# Mutating a minibinder against a Lactobacillus RelE/ParE toxin

The target is a type II toxin-antitoxin system RelE/ParE family toxin from Lactobacillus.

Target sequence: MQKYIIKVTPNVTIALKEIYQSILKVSQSHQTAQNYIKDLEQTMQALNYFPERYRKTPSGKYRRVNFKKYAIFYFIENDTVHIIDVILASSSTVFKY

Starting binder: SEEEEKEEELEDLEYMIKTYEMFYQTLKEDIENGEGSEEDREFMEQMAKELEELKEEYYSLLQ

Co-folded model of the target and the binder:
């Protein structure tokens, strides 16, 4: 079975930093925020195996996997999974995809 | 509504089960034709376990 290269956009890197700060603010714990981001990143890295398992978005252009309250949007191209956004699943921005 | 959320969840599970079965069958055929690696056999075993869990979740929702 094919393994994929995981690439993230600069937008995702920025989103991860903002999520870290959000969790830090609520939990008041660097360890909690660090563990949260670690688990979120592990969900993203797991897409190197069988990324086709998640159904395409309504636009037909992307796929979605959830981690807790966040939606992770990606697409598959050749040997690469391109992760392009991480947003709150409750956000109206979800409908863009 | 709760019924709409349940129906969407069932549809997602149906898609995932069908997709797992399709990829599992492909790996099985590759191995039977001598084209599979040891890593492919490990993936096939992992997929079978995950497929069983998906089916259990699916039938649990049908109750």
């Amino acid at each position: 079975m094919q393994k994929y290269i995981i690439k993230v956009t600069p937008n995702v890197t920025i989103a991860l930093k903002e999520i870290y700060q959000s969790i830090l603010k609520v939990s008041q714990s660097h360890q909690t925020a660090q563990n949260y981001i670690k688990d979120l990143e592990q969900t993203m890295q797991a897409l190197n195996y069988f990324p086709e398992r998640y159904r395409k978005t309504p636009s037909g252009k992307y796929r979605r996997v959830n981690f807790k309250k966040y939606a992770i949007f990606y697409f598959i191209e050749n040997d690469t999974v391109h992760i392009i956004d991480v947003i709150l699943a409750s956000s109206s921005t979800v409908f863009k995809y | 509504s709760e019924e709409e959320e349940k129906e969407e969840e069932l549809e997602d599970l149906e898609y995932m089960i069908k997709t797992y079965e399709m990829f599992y069958q492909t790996l099985k055929e590759d191995i039977e034709n001598g084209e599979g690696s040891e890593e492919d056999r490990e993936f096939m075993e992992q997929m079978a376990k995950e497929l069983e869990e998906l089916k259990e979740e699916y039938y649990s929702l049908l109750q």

All structures and outcomes here are computed predictions, untested by experiment.

## Mutant 1

Q: The starting binder is the first reference. Its Y15 lies against target R53, Y54 and R55, hydrogen-bonding to R63 and the E52 backbone, while Q46 touches target Y49. Does Y15D+Q46L favour predicted binding or disfavour it?

A: It strongly disfavours it. No reliable bound arrangement emerges, perhaps because aspartate cannot cover the surface tyrosine does, though Q46L may contribute.

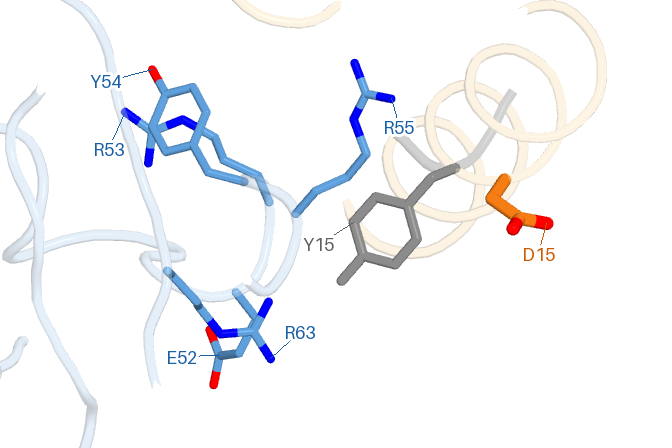
Y15D beside target E52 to R55 and R63, with old side chains gray, new ones orange and target residues blue. Throughout, dashed lines are the polar contacts of just the one model drawn; the description keeps to bonds found in a majority of the models.

## Mutant 2

Q: Binder Y20 rests on target F50 and R53, F43 meets target M1, K3 and Y49, and T26 has no stable partner. I can only afford mutants predicted to improve binding. Does Y20H+T26I+F43M qualify?

A: It doesn't; predicted binding is flat. The binder shifts, setting H20 against target R53 and Y54. I26 grazes the target, and M43 keeps only target Y49. Gains and losses seem to cancel.

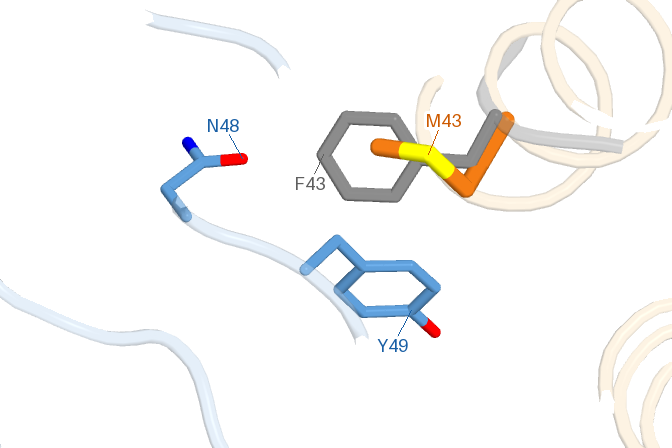
F43M near target N48 and Y49, with the old binder overlaid on the new pose.

## Mutant 3

Q: Binder Y20 and F23 share target F50, F23 also reaches target M1 and E52, and binder E50 brushes target Y49. Is Y20S+F23G+E50Y predicted to out-bind the reference?

A: No, it falls far short, with no convincing placement. Removing both rings together may leave too little against the target.

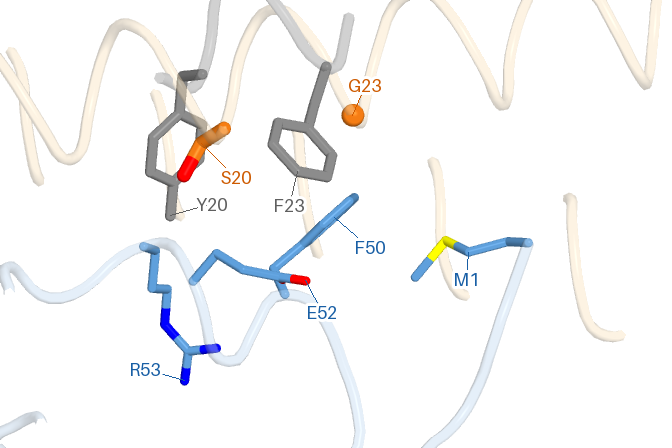
F23G and Y20S near target M1, F50, E52 and R53.

## Mutant 4

Q: On the binder's second helix, E39 forms a salt bridge with target K3, and E50 skims target Y49. Does E39N+E50S help or hurt predicted binding?

A: It hurts. Neither new residue holds a contact, and the lost charge pair is a likely cost.

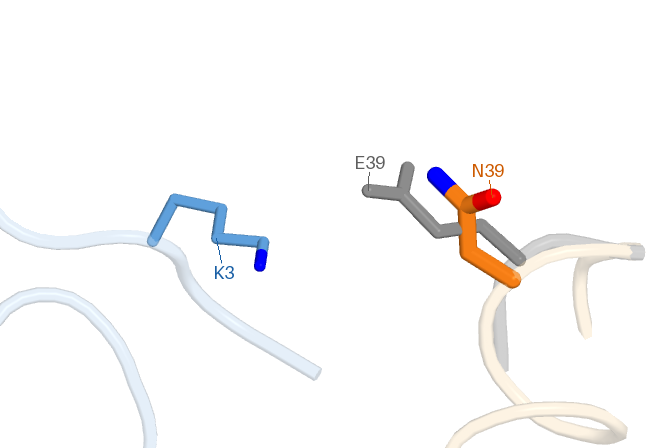
E39N beside target K3.

## Mutant 5

Q: Binder Y20 covers target F50 and R53, and F23 covers target M1, F50 and E52. Does Y20W+F23V earn a place in my budget?

A: No; predicted binding drops sharply, and the binder finds no dependable position. Tryptophan may crowd the site, or valine may fit poorly.

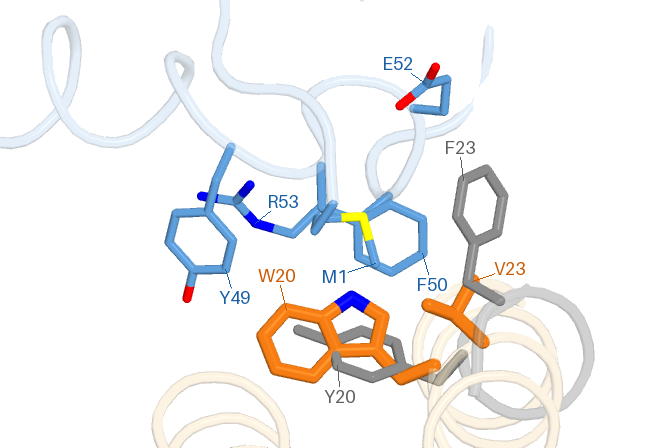
F23V and Y20W near target M1, Y49, F50, E52 and R53.

## Mutant 6

Q: Binder Y20 leans on target F50 and R53, and Q46 on target Y49. Can Y20H+Q46I beat the reference in the predictions?

A: No, it ties. The binder shifts again, and H20 and T19 hydrogen-bond to the target's R53 backbone. Losing the E11 salt bridge and some Y15 contacts may offset this.

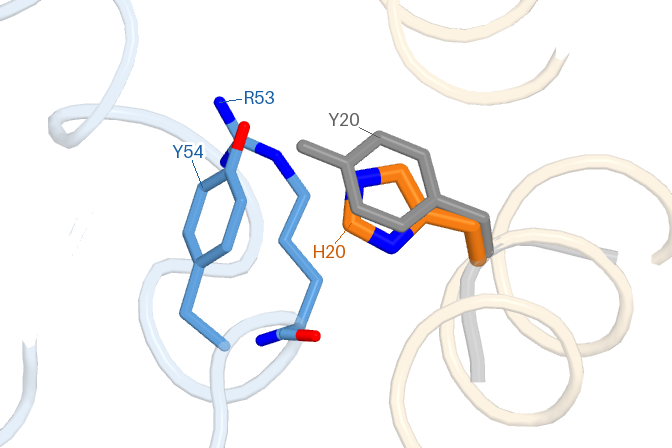
Y20H beside target R53 and Y54, with the old binder overlaid on the new pose.

## Mutant 7

Q: Binder T19 and F23 both sit against target F50. Does T19N+F23V favour modelled binding?

A: It disfavours it, leaving the placement uncertain. Both F23V mutants lose ground, so valine, a poor helix former, is suspect, although never tested alone.

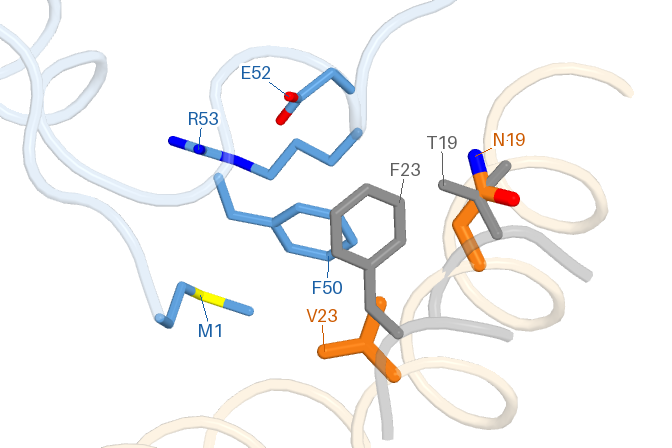
F23V and T19N near target M1, F50, E52 and R53.

## Mutant 8

Q: Binder M16 touches target Y54, and Y20 touches target F50 and R53. Is M16N+Y20H worth paying for?

A: Yes; predicted binding rises greatly, making this the reference. In a shifted pose, N16 and H20 both touch target Y54 and hydrogen-bond to the backbone of target R55 and R53, respectively. Binder E50 gains a salt bridge to target R53. Earlier Y20H mutants only tied, so N16, or the pairing, probably matters.

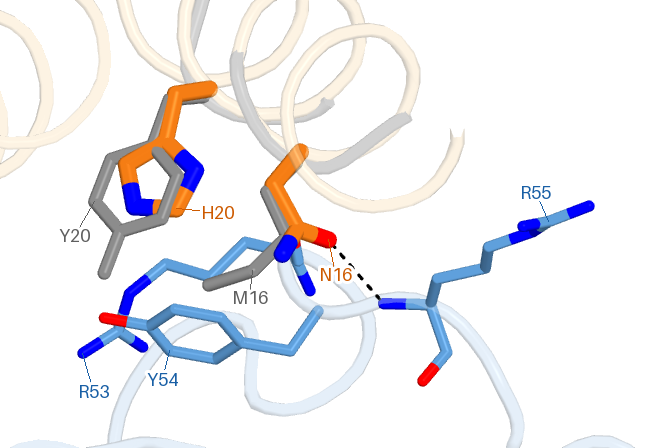
Y20H and M16N along target R53, Y54 and R55, with the old binder overlaid on the new pose.

## Mutant 9

Q: Binder F43 now touches target Y49, and M47 touches target F50. Is F43M+M47L expected to out-bind the reference?

A: Yes, and it becomes the reference. M43 reaches target Y49, F50 and R53, L47 keeps target F50, and binder E39 adds a hydrogen bond to target Y49. Flexible methionine may suit the shifted interface, but L47 could share the credit.

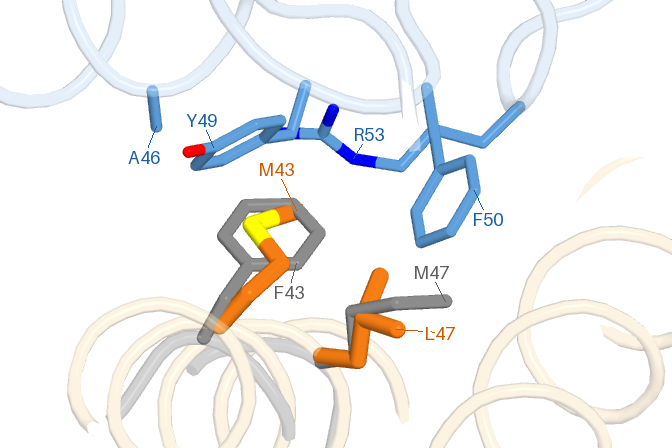
F43M and M47L near target A46, Y49, F50 and R53.

## Mutant 10

Q: Binder E5 grazes target F95, F23 lies on target F50 and R53, and L27 on target M1 and F50. Does E5I+F23K+L27D favour predicted binding or disfavour it?

A: Neither, it seems. I5 has no steady partner, K23 lies against target Y49 and F50, and D27 hydrogen-bonds to target Y49 while E39 lets go of it. Position 23 apparently can do without a ring.

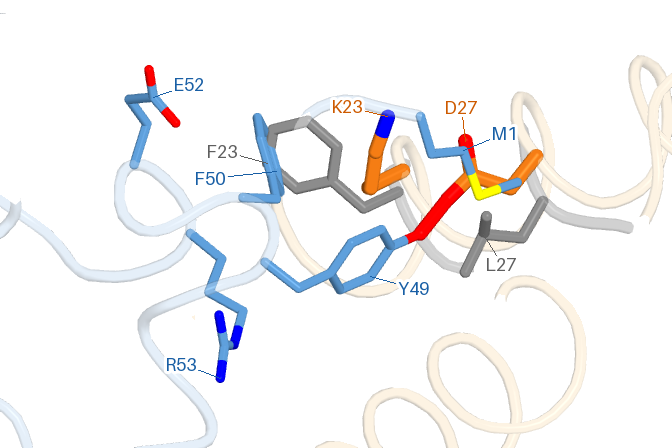
F23K and L27D near target M1, Y49, F50, E52 and R53.

## Mutant 11

Q: Binder D12 pairs with target R55, and H20 nestles against target R53 and Y54. Does D12Q+H20I qualify for my budget?

A: It doesn't; predicted binding plunges, and no trustworthy complex forms. Losing either the negative charge or the polar ring could be responsible.

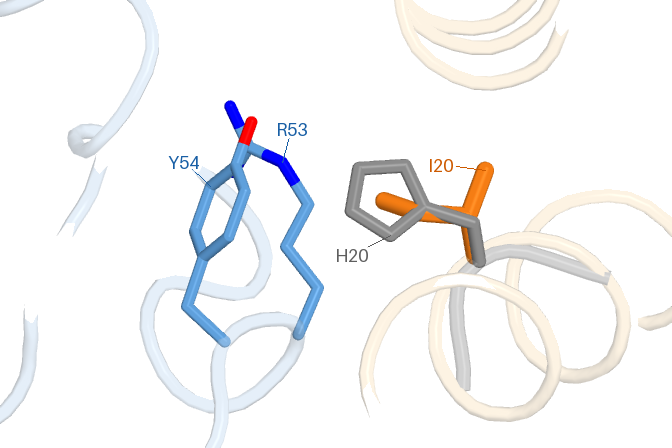
H20I beside target R53 and Y54, with the mutant overlaid on the earlier pose.

## Mutant 12

Q: Binder E11 brushes target R55, while E39 pairs with target K3 and hydrogen-bonds to target Y49. Can E11W+E39R outdo the reference's predicted binding?

A: No, it falls well short. W11 adds little, and R39 puts a positive charge against target K3. Together with mutant 4, this suggests position 39 needs an acid.

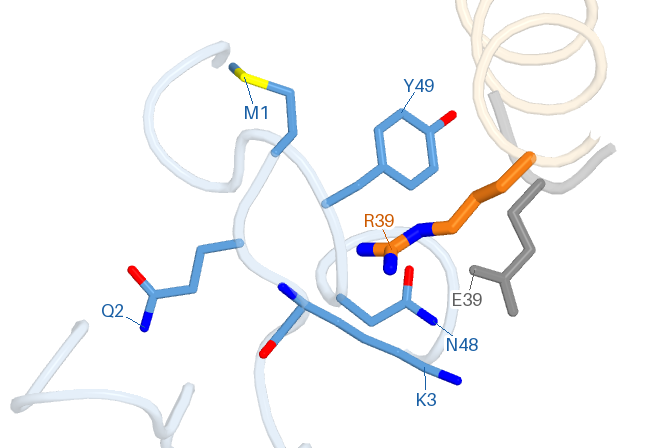
E39R near target M1, Q2, K3, N48 and Y49.

## Mutant 13

Q: Binder T19 hydrogen-bonds to the target's R53 backbone, M22 has no stable partner, and F23 covers target F50 and R53. Does T19G+M22K+F23G help or hurt modelled binding?

A: It helps, giving a new reference. G19 makes scant contact, but K22 lies on target F50, the G23 backbone hydrogen-bonds to target Y49, and H20 hydrogen-bonds to target R53 and Y54. The glycines may let the helix settle closer. F23G also appeared in mutant 3, so its value probably depends on its neighbours.

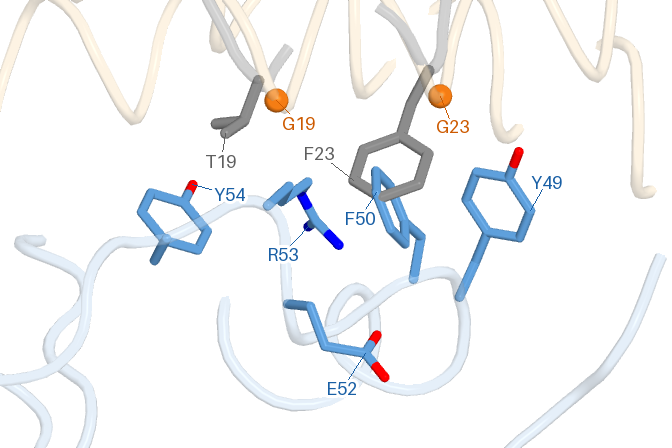
F23G and T19G near target Y49, F50, E52, R53 and Y54.

## Mutant 14

Q: Binder T26 skims target Y49, and L51 makes no lasting target contact. Should my budget stretch to T26I+L51I?

A: No; predicted binding falls steeply. I26 reaches target M1, but the binder loses G23's hydrogen bond, E11's salt bridge and Y15's contact with target Y54. T26I was tolerated in mutant 2, so the new fit or L51I may be responsible.

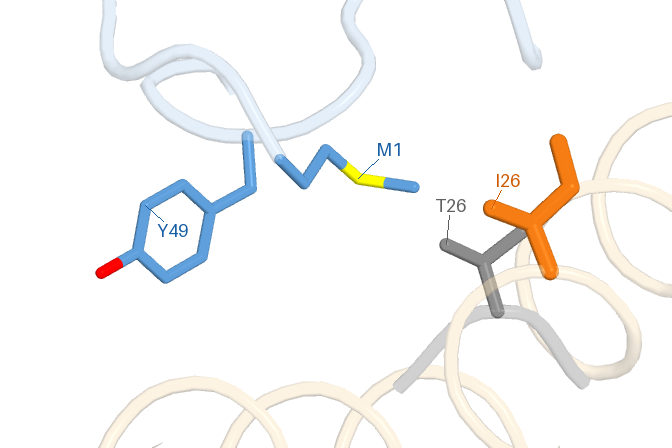
T26I near target M1 and Y49.

## Mutant 15

Q: Binder N16 hydrogen-bonds to the target's R55 backbone, G23 to target Y49, and E35 sits in a loop without steady contact. Is N16F+G23N+E35K predicted to out-bind the reference?

A: No, it trails badly, without a credible docking position. Phenylalanine cannot make asparagine's hydrogen bond, and a side chain at 23 may obstruct the close approach.

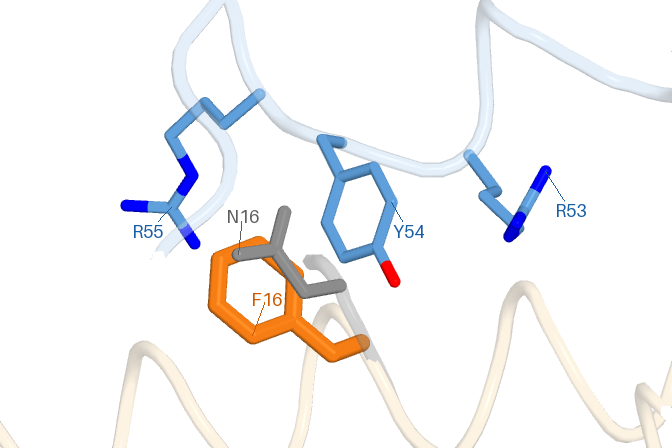
N16F beside target R53, Y54 and R55.

## Mutant 16

Q: Binder Y15 rests on target Y54 and R55, L27 on target M1 and Y49, and E50 bonds with target R53 and Y54. Does Y15F+L27V+E50D favour predicted binding?

A: It heavily disfavours it. F15 keeps both partners, but V27 only grazes target M1 and D50 loses both bonds. The shorter side chains at 27 and 50 are the likelier cause.

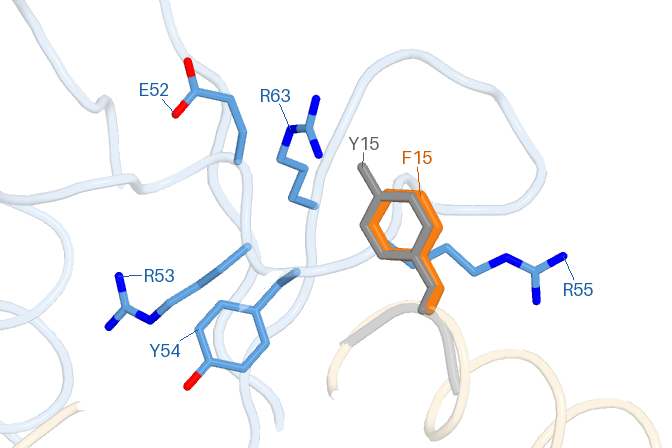
Y15F beside target E52 to R55 and R63.

## What the target wants

The best design is mutant 13, carrying M16N+T19G+Y20H+M22K+F23G+F43M+M47L. It has a confident modelled interface and is predicted to bind far better than the start.

Final binder: SEEEEKEEELEDLEYNIKGHEKGYQTLKEDIENGEGSEEDREMMEQLAKELEELKEEYYSLLQ

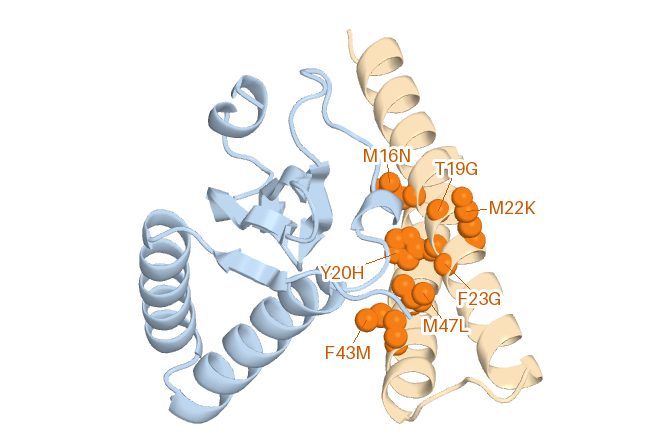
The final complex, with the target pale blue, the binder pale orange and changed side chains as orange spheres.

Along the target's R53 to R55 loop, the predictions favour a binder with acids at 11, 12 and 50, an aromatic ring at 15, and hydrogen-bonding N16 and H20. Around target M1, Y49 and F50, they favour hydrophobic L27, M43 and L47, with K22 accompanying glycines at 19 and 23. Target K3 appears to want glutamate at binder position 39.

They argue against removing or reversing that charge, hydrophobic replacements for N16 or H20, valine at 23, and shortening L27 or E50. Every mutation was tested alongside others, so these preferences remain inferences.